# Nanobody contacts on a Bacillales inositol-1-monophosphatase

The nanobody covered a surface of inositol-1-monophosphatase from Bacillales formed by the N-terminal helix, neighbouring strands and a loop. Aliphatic and aromatic side chains lay there among polar and charged ones. All structures and changes in binding described here came from computation, with none measured in the laboratory.

Target sequence: MGFLQVALETAVETGKMIKERQGSSVIITEKSSPYDLVTEVDQEAEKMIRSRLTQAFPEHQILGEEGMYQGQVVSLENAEYVWLVDPIDGTNNFIKGLPGYTVSIGLAYRGELIIGVVYDPTTKELFWAEKNKGAYLHQKQLQVSTLSKLNESTVATGIPSDIHQHRAQVLRQLQKLGPLCLNVRVLGSAALHLVYVAAGRLDAFWEPGLNIWDTAAGTLIVQEAGGHVTSASGAPFDLATKGVVASNGYLHESLLGLLAE

Starting nanobody: QGQLVESGGGLVQPGGSLRLSCADAGDTFSSILMAWYRQAPGKERELVARILLDVFAEYADFVKGRFTISRDNAKSTLYLQMNSLKPEDTAMYYCARVDEGGRPDEYQYWGQGTRVTVSA

A model of the two together, with the target as the first chain:
């Protein structure tokens, strides 16, 4: 059974279920704080993804947002194959009946990203990549944008649930960057922002305080589309990276300098 | 083996319909992208339609809504429903697929083809 085929099928099937459940009555639960929410649909979606991946690859490890909340432990350094799963990236958008939520499925082999799949159930857009084989939206190959001037560029960020550290940091960064960009977007899904950088719809994205299941799939897709993804300090992305800066490459050093505090 | 076998071709009048089928005898279920191509006598092979999984179809401009590609993964079968057929659709029709590790425009497996003749 091919890794990529299973990931693609799983993302689309899960996304269809999530879309069908949007707008119905759902139970909302707080996770780590009042700003960090989950629904029964998030839990059902992760269970669905885990069932499919375990059935196809019983010896692979799976690190998901909901499993992590329930105390699951996975050693990213020592696992041969680790699936990195966010069943609904953008849960707040989902709860509000808004578009801008995604299914994110990544695969790492011995710490290296080899597959990334991001599915937007609202637009039915399937973004995917295999390491060294390019990035795609459906059958169309993706390339990052080529803009080199920040004042011509549209950049994106997220508003983290950590109100005292990361949200405050992003708000300060927005105050600095907002006047310098053509425009700014906050779409509500880290994975969506990343694949939009890969597609050239956004020129850059940054957000501190993300988890690996938020960023893994989108990072590979950006890289395979010719883009750059680093930490906020400019260190190469790895599975321990918490804050990411993604761009078309041309903007990367300027962005790193402006985001520095 | 991953052998692709096409069927459903034949002789049809202009304006008629045919449904082509392509079965994967190997049934590896590893195919991500499948396609129909055609080749008229003396011409280059050209894309007709392609489908990613069973959902995301793309068509050549000359199809203009006349053909529908679909895929039944449970039966390991690809279909091409061809309506409003024209004499210029006369060609050998081939089914193709890309397995994991291939790129969307690098088809690795091809069938033997099925002939479609649209005669006035």

Residues are numbered sequentially along each chain, without an antibody numbering scheme. Each mutant was made from, and compared with, the best design so far, called the baseline.

## CDR2 and CDR1 beside the target's H138 and Q139

F56L replaced a CDR2 phenylalanine that rested against target V12, L126 and H138 and made a backbone hydrogen bond to Q139. The mutant was predicted to bind far worse. It could not be placed reliably on the target, so a poor fit of branched leucine where a flat ring had been was only a possible explanation.

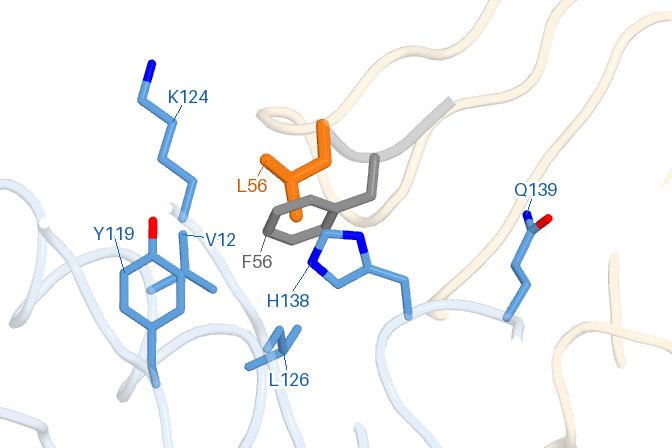
F56L near target V12, L126, H138 and Q139, with the old side chain gray, the new one orange and target residues blue. In every panel, a dashed line is a polar contact in that particular model; the description keeps to bonds found in a majority of the models.

F56P exchanged the same ring, with its contacts to target V12, L126 and H138, for proline. This was a poorer predicted binder, and its pose was uncertain. Proline restricts the backbone and lacks an amide hydrogen, either of which might have disturbed the pairing with target Q139.

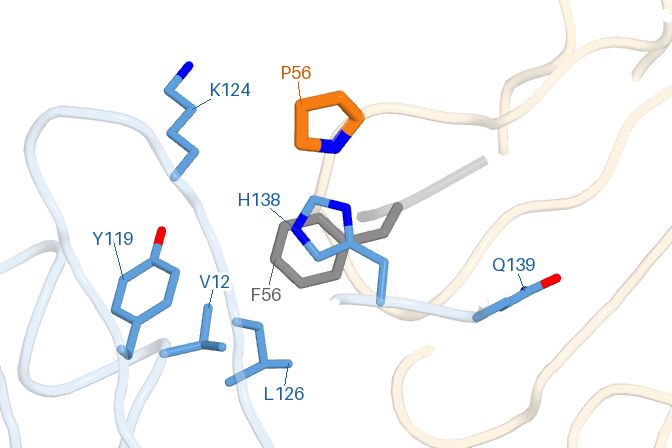
F56P beside target V12, L126, H138 and Q139.

In CDR1, L33K put a positive charge in place of a leucine that touched target Q139. Predicted binding was far worse, and no dependable pose emerged. Lysine may have been costly to shield from water at this position.

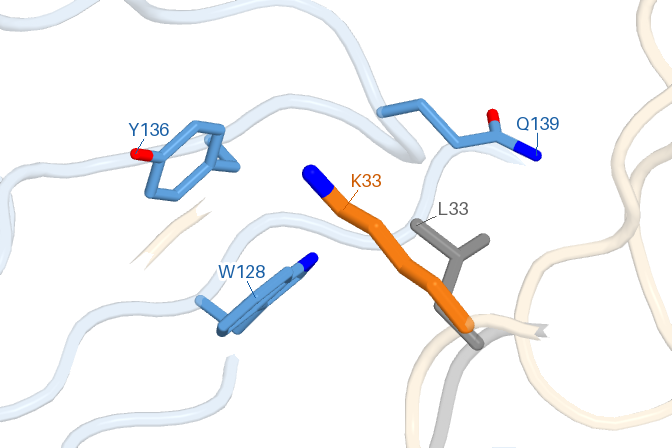
L33K laid onto the baseline pose, with target W128, Y136 and Q139.

L52Y enlarged a CDR2 leucine lying against target H138 and Q139. The result was a much poorer predicted binder. Its contacts could not be assigned with confidence, but the tyrosine ring may have needed more room than the target loop allowed.

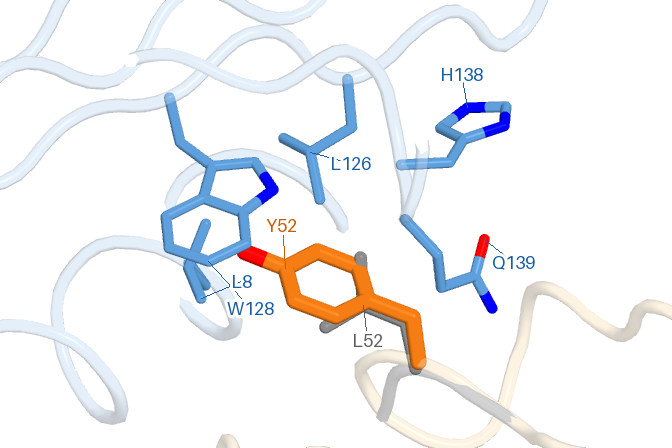
L52Y superimposed on the baseline pose, near target W128, H138 and Q139.

L33H swapped the CDR1 leucine beside target Q139 for histidine. This mutant was predicted to bind far worse and had no well-defined placement. Taken with lysine, it suggested that the position favored a nonpolar side chain or leucine's particular shape.

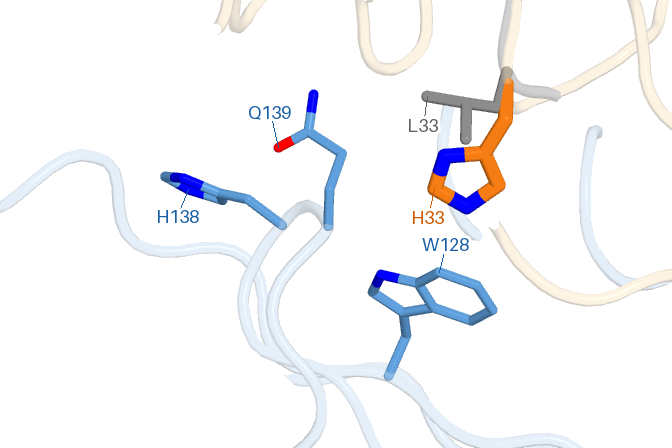
L33H laid onto the baseline pose, with target W128, H138 and Q139.

## CDR2 between the helix and the loop

L53F introduced a ring where the binder's leucine met L8 and E9 of the target helix. It was a far poorer predicted binder, without a trustworthy pose. The larger, stiffer side chain plausibly crowded the helix.

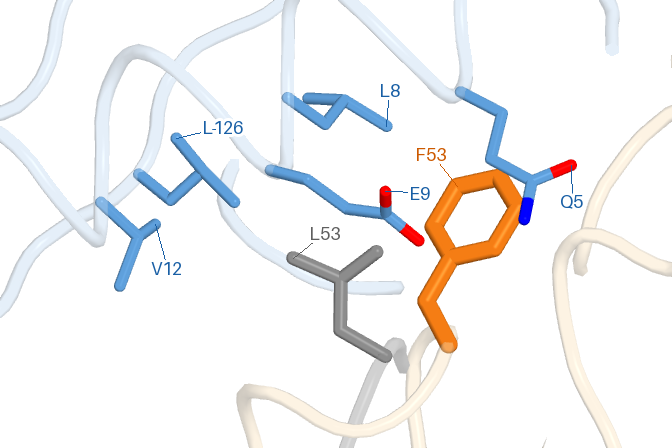
L53F beside target Q5, L8, E9, V12 and L126.

F56N put a small polar amide in place of the ring contacting target V12, L126 and H138. It was predicted to bind about as well as the baseline and was not carried forward. N56 kept the contact with H138 and the backbone hydrogen bond to Q139. Binder V55 now touched target V12, while binder S30 gained packing and a hydrogen bond with target Q5. These additions may have offset the missing ring, so an aromatic residue did not appear essential.

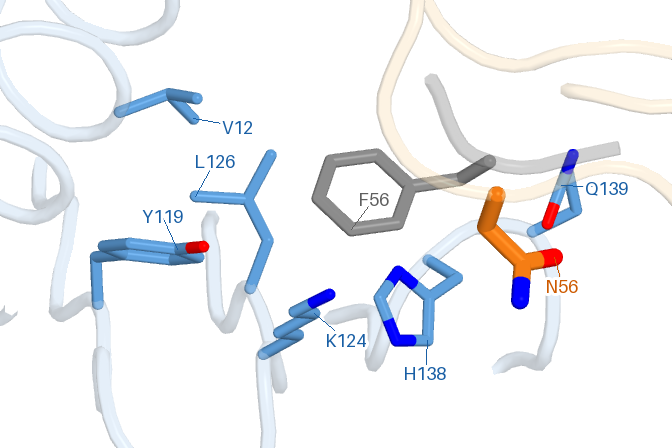
F56N among target V12, L126, H138 and Q139.

E58D shortened an acidic CDR2 side chain that only grazed target Q139. The mutant was predicted to bind better and became the baseline. D58 had equally marginal contact with Q139, so the contacts did not explain the gain.

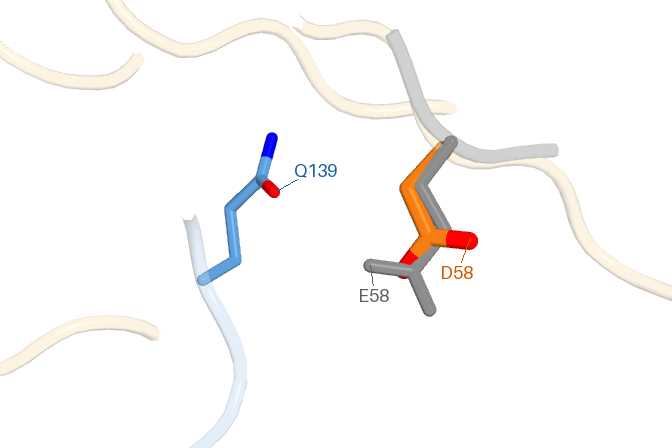
E58D next to target Q139.

F56Y added a hydroxyl to the ring seated on target V12, L126 and H138. It made a poorer predicted binder than the D58 baseline. Y56 retained only the H138 contact and lost the backbone hydrogen bond to Q139. Farther away, binder E100 no longer touched target L4 or lay close to the like-charged E130. Accommodating the hydroxyl may have shifted the nanobody.

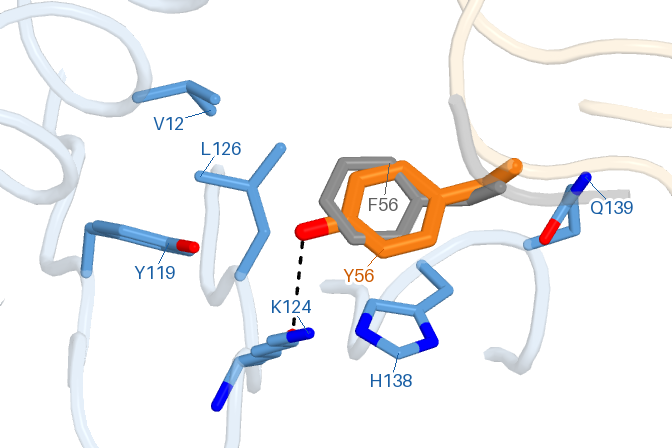
F56Y with target V12, Y119, L126, H138 and Q139.

## CDR3 and CDR1 around the target's W128

P104Y replaced a CDR3 proline that lay on target W128 and Y136. This was a better predicted binder, and Y104 joined D58 in the baseline. The tyrosine kept those contacts, reached target L4, E130 and K133, and hydrogen-bonded to E130. Binder I32 and L52 also gained contact with target W128, although binder L33 lost its contact with Q139. Tyrosine probably suited this patch because its ring could cover nonpolar surface while its hydroxyl met an acidic neighbour.

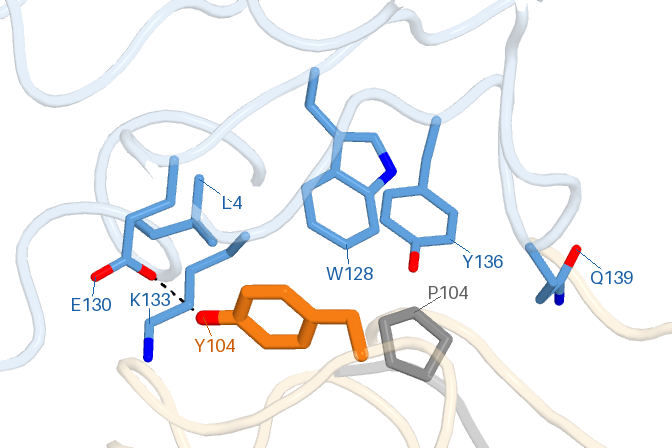
P104Y against target L4, W128, E130, K133 and Y136.

I32V trimmed a carbon from the CDR1 isoleucine touching target L4, Q5, L8 and W128. The mutant was predicted to bind far worse. V32 still met the helix residues but no longer reached W128, and binder E100 lost a hydrogen bond to the backbone of target G2. Isoleucine's extra length appeared to matter for bridging helix and strand.

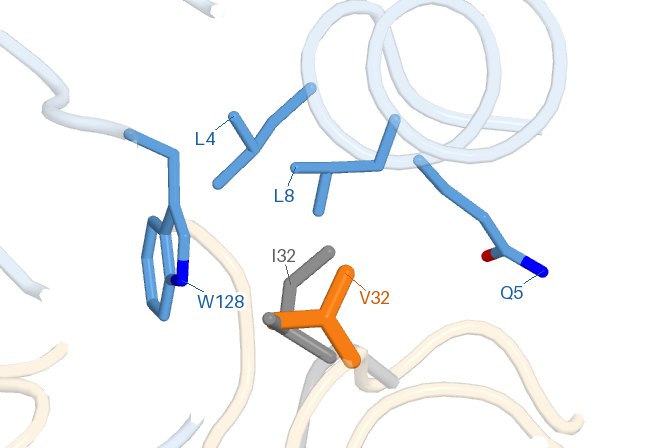
I32V beside target L4, Q5, L8 and W128.

## CDR2 near the target's V12

V55E placed an acid at a CDR2 position where valine had no consistent target contact in the baseline. Predicted binding was better, and E55 was carried forward with D58 and Y104. The glutamate formed a salt bridge with K16 on the target helix, and binder F56 gained contact with target Y119. The longer, charged side chain likely helped by reaching a partner that valine could not use.

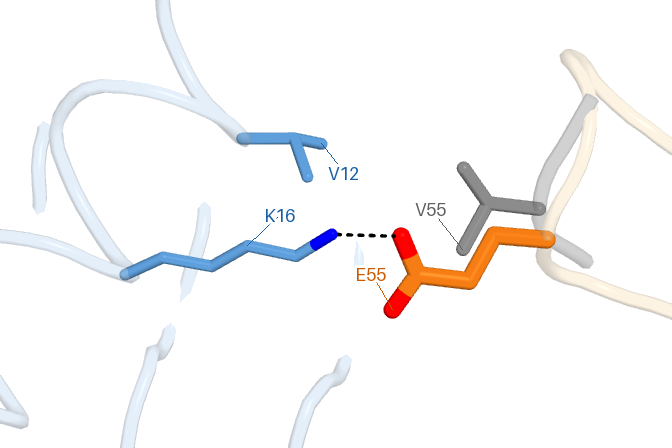
V55E near target V12 and K16.

F56L was then made in this baseline, where the phenylalanine touched target V12, Y119, L126 and H138. It was again a far poorer predicted binder. L56 kept L126, H138 and the backbone hydrogen bond to Q139, but lost V12 and Y119. Binder L33 regained target Q139, while binder E100 stopped packing against target F3 and binder G101 lost its backbone hydrogen bond to target E130. Leucine seemed to cover less of the site without the compensating helix contacts seen earlier with asparagine.

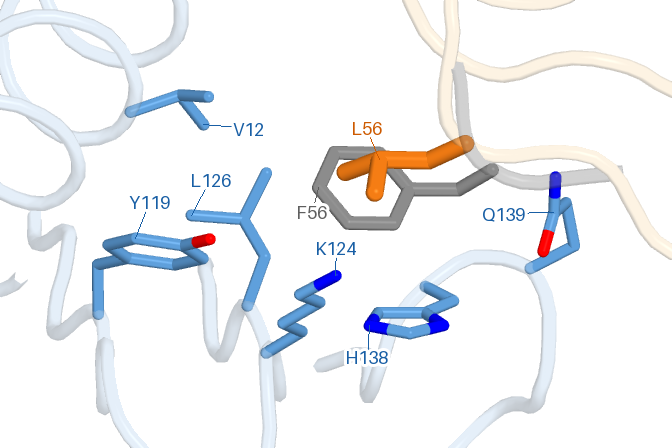
F56L among target V12, Y119, L126, H138 and Q139.

## CDR3 at the helix tip and adjacent strands

E100W replaced a CDR3 glutamate that lay against target G2, F3 and L4 and hydrogen-bonded to the backbone of F3, L4 and Q5, while sitting near the negative charge of target E130. The mutant was predicted to bind worse. W100 touched target L4, Q5 and L8 without those hydrogen bonds, and binder I32 lost its contacts with the same residues. Binder L33 regained target Q139. Glutamate probably capped the exposed backbone amides at the start of the helix, a benefit that outweighed the nearby like charge, whereas tryptophan appeared to displace I32.

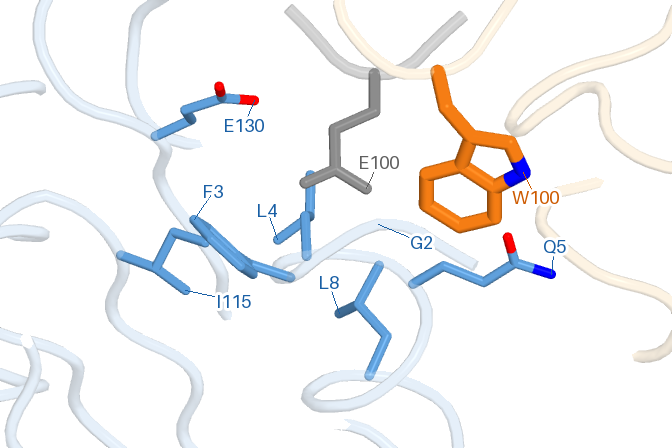
E100W with target G2, F3, L4, Q5, L8 and E130.

Y104L substituted leucine for the tyrosine that spanned target L4, W128, E130, K133 and Y136 and hydrogen-bonded to E130. It was a poorer predicted binder, so tyrosine stayed. L104 touched target W128, Y136 and Q139 but made no hydrogen bond, and binder I32 lost W128. Like proline, leucine offered nonpolar contact, which suggested that tyrosine's advantage lay in its reach, its ring or its hydroxyl.

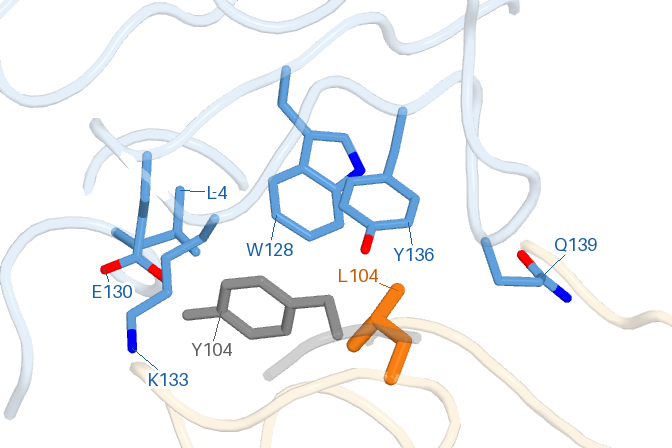
Y104L near target L4, W128, E130, K133, Y136 and Q139.

## The interface as a whole

The best design combined V55E, E58D and P104Y. It was predicted to bind far better than the starting nanobody, and its interface was modelled with confidence.

Best design: QGQLVESGGGLVQPGGSLRLSCADAGDTFSSILMAWYRQAPGKERELVARILLDEFADYADFVKGRFTISRDNAKSTLYLQMNSLKPEDTAMYYCARVDEGGRYDEYQYWGQGTRVTVSA

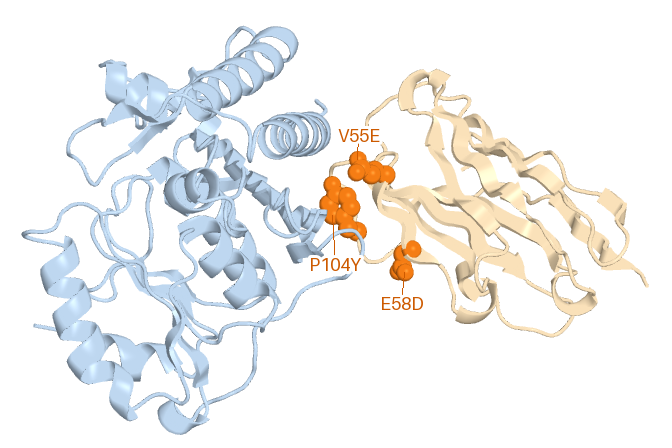
The whole final complex, with the target pale blue, the binder pale orange and the side chains changed by V55E, E58D and P104Y as orange spheres.

Along the target helix, the predictions favored a glutamate at binder position 100 to meet the backbone at the helix tip, and another at 55 to pair with target K16. They favored isoleucine at binder position 32 to link the helix to target W128, and tyrosine at 104 to cover W128 and Y136 while hydrogen-bonding to E130. Phenylalanine at binder position 56 spanned target V12, Y119, L126 and H138, with a backbone hydrogen bond to Q139. Asparagine roughly matched it, but was tried only in the starting design. Aspartate was preferred to glutamate at 58 for no evident structural reason.

The predictions also favored keeping the binder's leucines at 33, 52 and 53. The mutations they argued against were lysine or histidine at 33, the larger rings tried at 52, 53 and 100, the shorter valine at 32 or leucine at 104, and leucine, proline or tyrosine at 56.